# A minibinder against a Drosophila ZAD domain-containing protein

An arginine stood out on one helix of the target, a ZAD domain-containing protein from Drosophila, offering both a charged tip for hydrogen bonds and a long stem for nonpolar contact. A 75-residue helical minibinder was modelled against this surface and mutated in steps, each applied to the best design so far, the current lead. All structures and binding outcomes here were computed rather than measured.

Target: MSENEGSLTRRIAFVNPNDLDLTDCCRICKCRATVENGIKLRPLFNGRRLTRIIANTVHIEIKDIQGLPRFLCEKCLNILKTFSIFQVDFRRSEEEFKMAIEARRTYQMDTLMEFSTAIEMEKQRENDQKNAALVTNFLKKAKKTSKSKSKLQN

Starting binder: MNLSEIISQVMEFISGVPNNKRSLELIRFLIKQDFYSFERYLLRSDDDDDDEEYEEFKEAREEIEFIIEYRLRRL

## The central helix and its flanks

The first step evaluated Y36D, which was predicted to bind far more weakly than the current lead. On the binder's central helix, helix 2, Tyr36 had rested against the target's Val88, Arg91, Arg92 and Glu95. With aspartate, no reliable binding arrangement emerged. A short acid probably could not replace the broad ring, even with arginines nearby.

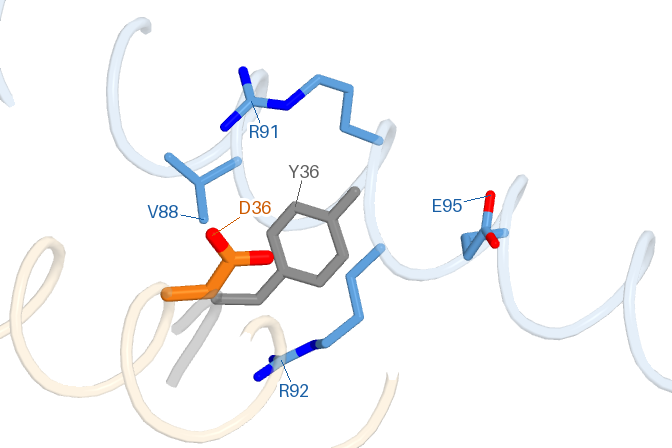
Y36D beside target Val88, Arg91, Arg92 and Glu95, with the old side chain gray, the new one orange and target residues blue. Dashes in these pictures mark polar contacts in a single prediction; the description keeps to bonds found in a majority of the models.

The F38L variant's predicted binding paralleled the current lead's. Binder Phe38, also on helix 2, had only grazed the target's Lys143, and leucine made no lasting contact, so little seemed to depend on this ring.

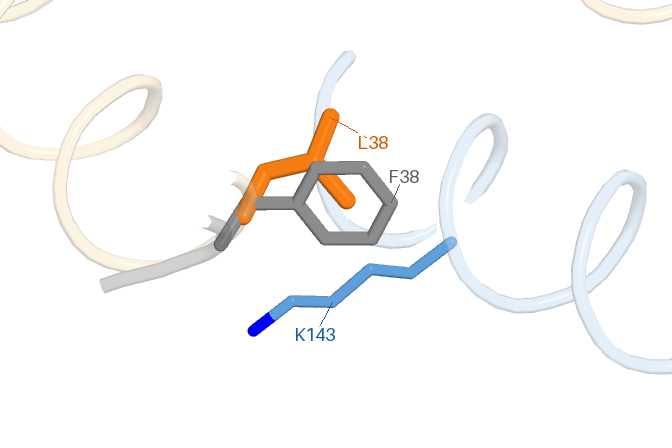
F38L near target Lys143.

For predicted binding, R22T was neutral. Early in helix 2, Arg22 had leaned on the target's Met121 and Gln124, close to the like charge of Arg125. Threonine gave up these contacts, the binder shifted, and its Phe13, Ser23 and Leu26 lost contacts too. Relief from repulsion may have offset the losses, or this region may have contributed little.

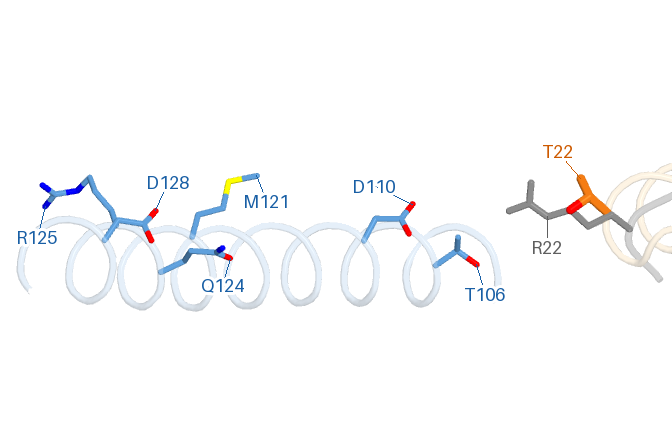
R22T with target residues including Met121, Gln124 and Arg125.

In terms of modelled binding, S23N was neither a gain nor a loss. Binder Ser23 had hydrogen-bonded to the target's Gln124 and Asp128. Asparagine kept only the Gln124 bond, suggesting that the other was dispensable.

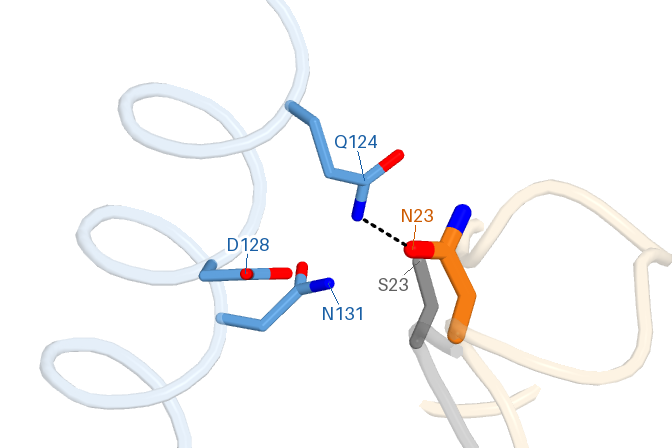
S23N with target Gln124, Asp128 and Asn131.

Binding after Q9T, V17Y and L43D together was predicted to be far weaker. The binder could no longer be placed with confidence. Its Gln9 in helix 1 and Val17 in the following loop had merely brushed the target, whereas Leu43 on helix 2 had nestled against target Ile53, Ser84 and Ile85. A charge in that largely nonpolar patch was the likeliest cause, though it was not tested alone.

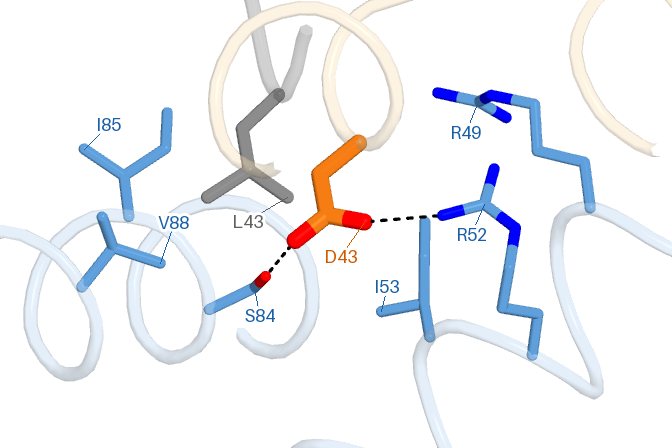
L43D with target residues including Ile53, Ser84 and Ile85.

The next step evaluated Q9N, R22K and L42H, a combination expected to bind as strongly as the current lead. Binder Asn9 lost a faint contact with target Phe138, and Lys22 left Met121 and Gln124 to graze Thr106, with the binder shifting and shedding contacts as it had with R22T. On helix 2, His42 kept leucine's backbone hydrogen bond to target Arg49, lay against that residue and bonded to Arg52. These additions brought no net gain.

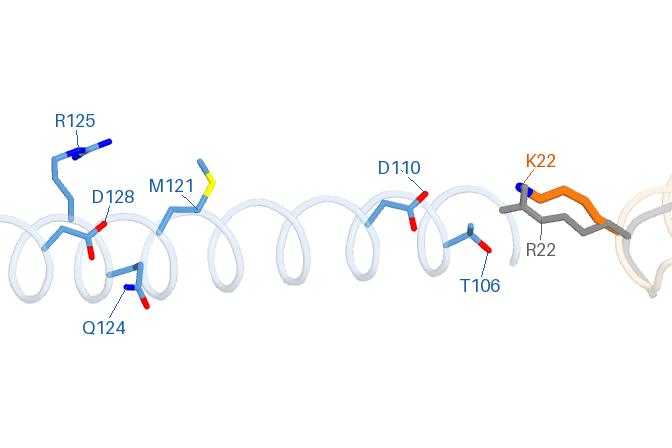
R22K with target residues including Thr106, Met121, Gln124 and Arg125.

The I31E variant was predicted to underperform the current lead by a wide margin. Ile31 on helix 2 had touched the target's Val135, and glutamate left no dependable model of the complex. Burying a charge against valine would be costly, although disturbance of the binder's own fold was also possible.

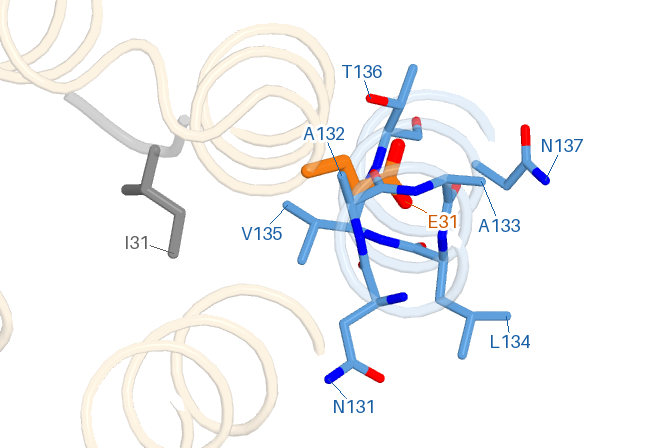
I31E laid onto the earlier design's pose, with target Val135 and its neighbours.

## Aromatic and charged contacts along the site

For computed binding, Y54H was neutral. Tyr54 on the binder's helix 3 had lain against the target's Arg52. Histidine preserved that contact and added a hydrogen bond, perhaps without benefit because water competes well for such bonds at a surface.

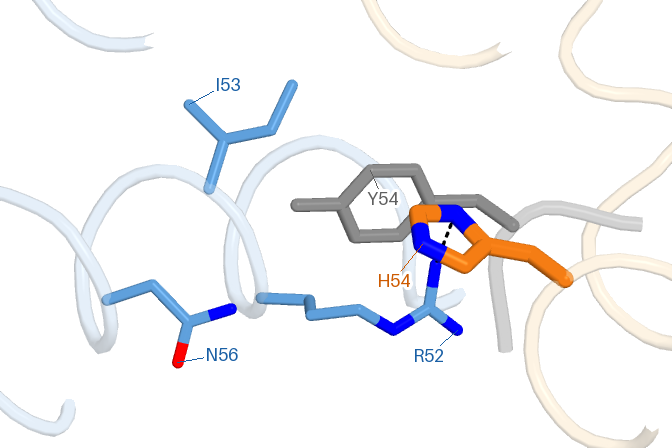
Y54H with target Arg52, Ile53 and Asn56.

In terms of predicted binding, F13W with E39S was a step backward. Phe13 on helix 1 had contacted the target's Asn131, Leu134 and Val135, and Glu39 on helix 2 had met Val88. The variant's placement was uncertain. Either the bulkier ring or the shortened side chain at 39 could have been responsible.

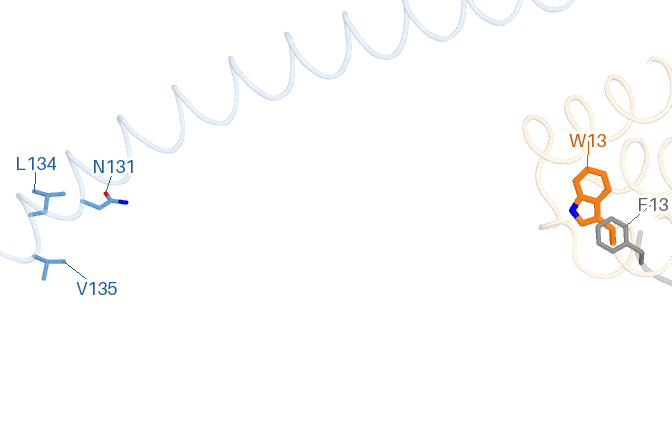
F13W with target Asn131, Leu134 and Val135.

Binding after S23Q and E39K was predicted to be weaker. Again the complex could not be modelled reliably. Glutamine may have fitted poorly where binder Ser23 had bonded to target Gln124 and Asp128, while lysine at 39 would bring a positive charge near the target's Arg91. The two effects could not be separated.

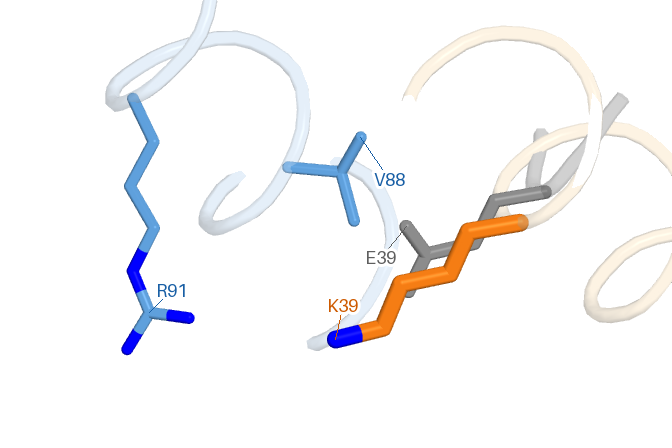
E39K with target Val88 and Arg91.

The following step evaluated Y36F, which was predicted to bind more strongly and became the current lead. Phenylalanine retained tyrosine's contacts with the target's Val88, Arg91, Arg92 and Glu95, and binder Arg22 gained a salt bridge to target Asp128. The local contacts did not explain the gain. Taken with Y36D, it suggested that the ring mattered and that the hydroxyl was a burden to bury.

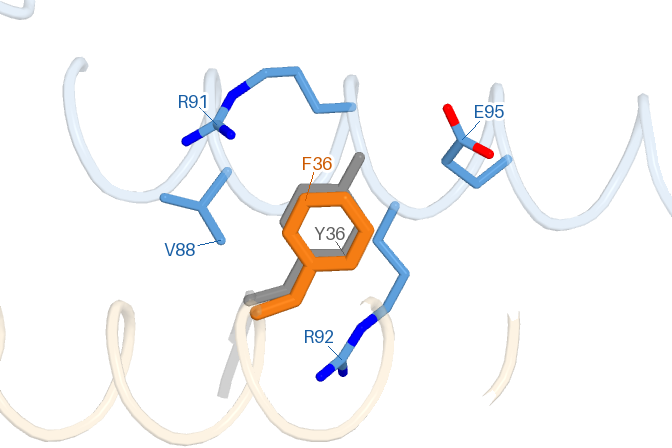
Y36F with target Val88, Arg91, Arg92 and Glu95.

The R40P variant's modelled binding fell far short of the current lead's. Binder Arg40 had lain across the target's Ile85 and formed a salt bridge with Asp89. Proline could supply neither the reach nor the charge, and probably distorted helix 2 as well. No credible arrangement remained.

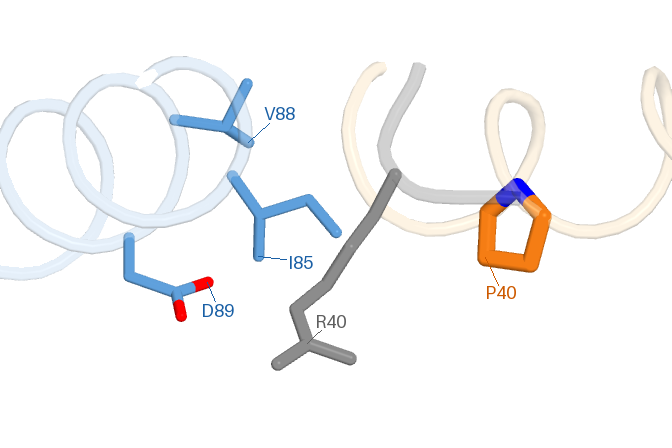
R40P laid onto the earlier design's pose, with target Ile85, Val88 and Asp89.

For predicted binding, Y41F with D47E was neutral. On helix 2, Phe41 lost tyrosine's slight contact with target Lys143. In the next loop, Glu47 skimmed target Arg49 just as aspartate had. Both were conservative mutations at the margins, and the loss of binder Asp51's contact with Arg49 had no evident cost.

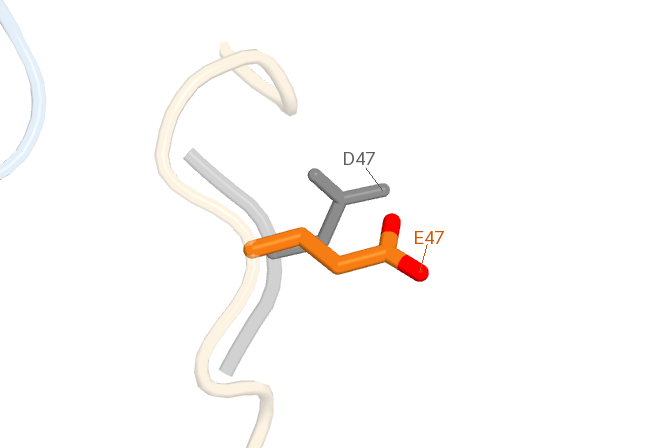
D47E, with no target residue close enough to be drawn.

In terms of computed binding, F29I, S37A and E53Q together were a large step backward. On helix 2, Phe29 had covered the target's Glu95, Glu96 and Met99, and Ser37 had hydrogen-bonded to Arg92. Binder Glu53 on helix 3 had no regular partner. The variant found no well-defined placement, plausibly through losing the ring, the hydroxyl or both.

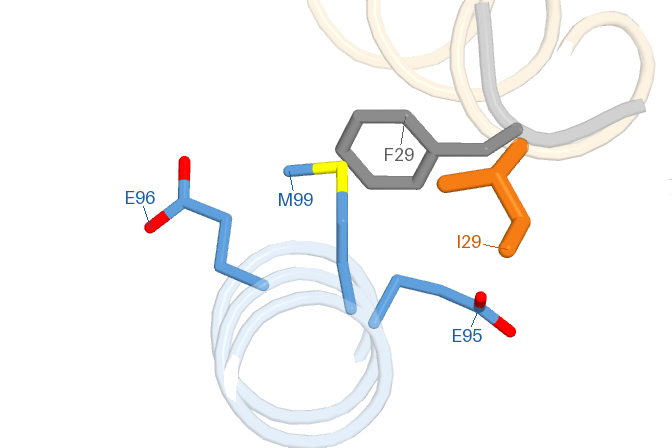
F29I with target Glu95, Glu96 and Met99.

## Helix 3 and the target's nonpolar patch

Binding after Y54F and K58L was predicted to be stronger, and both mutations joined Y36F in the current lead. On helix 3, Phe54 kept the contact with target Arg52 and also reached Ile53. Leu58 settled against Arg52 and Asn56, where lysine had made no stable contact. Binder Glu39 and Ser45 gained hydrogen bonds, while Asp51 lost contacts. A broader nonpolar surface around the stem of Arg52 was a plausible explanation, but neither mutation could be credited alone.

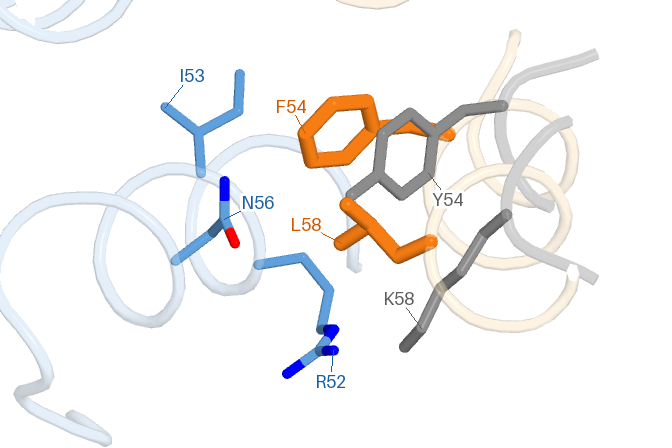
Y54F and K58L with target Arg52, Ile53 and Asn56.

The next step evaluated Q33M, L43I and I67M, which together were predicted to bind more strongly than the current lead and were all carried forward. Binder Met33 traded glutamine's hydrogen bonds to target Arg92 for nonpolar contact with Arg92 and Glu96. Ile43 lost a backbone bond to target Arg49, but kept Ile53, Ser84 and Ile85 and added Lys81. Met67 on helix 3 stayed clear of the target, as isoleucine had.

The binder also shifted, its Asp46 gaining salt bridges to target Arg42 and Lys81 while its Gln9 and Val10 left Phe138. A closer fit along helix 2 and the following loop may have outweighed those losses, though the individual contributions were unresolved.

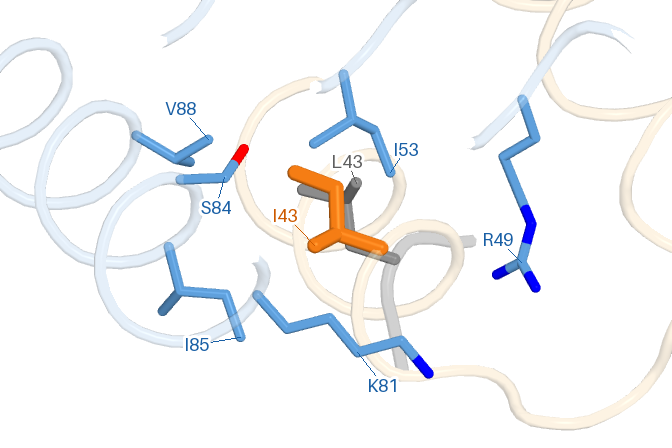
L43I with target residues including Ile53, Lys81, Ser84 and Ile85.

The variant carrying R44K, D48E and F57M paralleled the current lead in predicted binding. Binder Lys44 preserved arginine's backbone hydrogen bond to target Lys81 and its contact with Ile85. On helix 3, Glu48 lost aspartate's salt bridge to target Arg42, and position 57 remained out of contact. Binder Asp46 also let go of Arg42, but renewed contacts from Val10, Ser23 and Ile27 may have compensated.

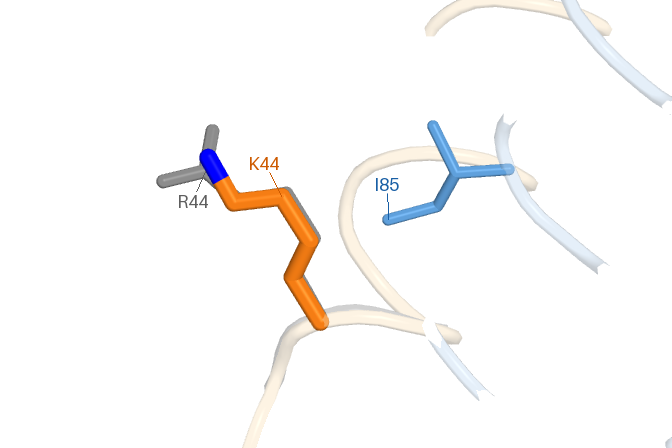
R44K with target Ile85, the old binder laid onto the new pose.

For predicted binding, E39S alone was detrimental. In the current lead, Glu39 rested on the target's Val88 and formed a salt bridge with Arg91. Serine reached neither, and binder Phe54 lost its contact with target Arg52. Since the earlier variants that replaced Glu39 had also fared worse, its length and negative charge both seemed useful.

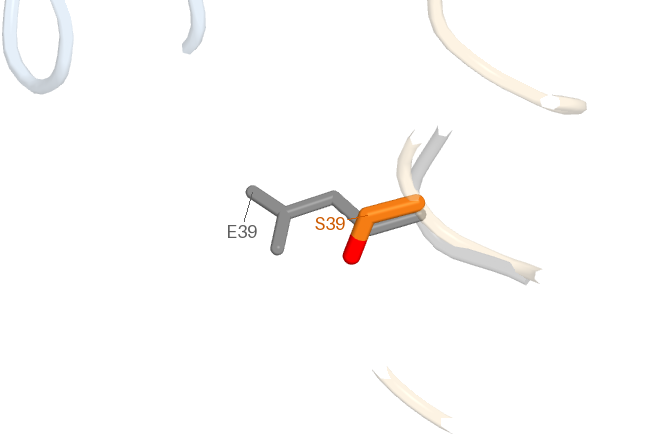
E39S, the old binder laid onto the new pose, with no target residue close enough to be drawn.

## What the target's surface favored

The best design carried Q33M, Y36F, L43I, Y54F, K58L and I67M, and was predicted to bind far more strongly than the starting binder.

Final binder: MNLSEIISQVMEFISGVPNNKRSLELIRFLIKMDFFSFERYLIRSDDDDDDEEFEEFLEAREEIEFMIEYRLRRL

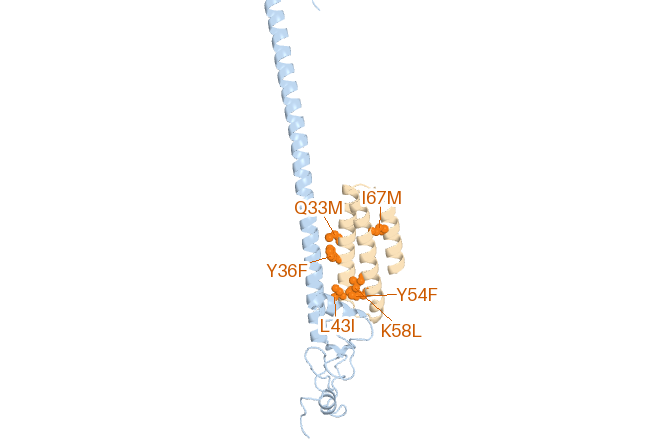
The whole final complex, with the target pale blue, the binder pale orange and side chains that differ from the start as orange spheres.

The predictions favored a nonpolar face on helix 2, centred on Phe36 against the target's Val88, Arg91, Arg92 and Glu95. The best design flanked it with an aromatic ring at 29, methionine at 33 and a branched hydrophobic residue at 43, and covered target Arg52 with Phe54 and Leu58. Apart from Phe36, these choices were tested as groups.

Around that face, the models favored complementary charges: binder Glu39 against target Arg91, and binder Arg40 against target Asp89. The binder's Lys32 also paired with target Glu95, its Ser37 bonded to Arg92, and acids in its second loop and helix 3 met the target's basic residues. Positions 22 and 38 tolerated the changes tried.

The predictions argued against acids at binder positions 31 and 36, and probably 43, against proline at 40, and against shortening Glu39 or, less certainly, reversing its charge. Overall, they favored nonpolar side chains along the stems of the target's arginines, with opposite charges placed at the tips.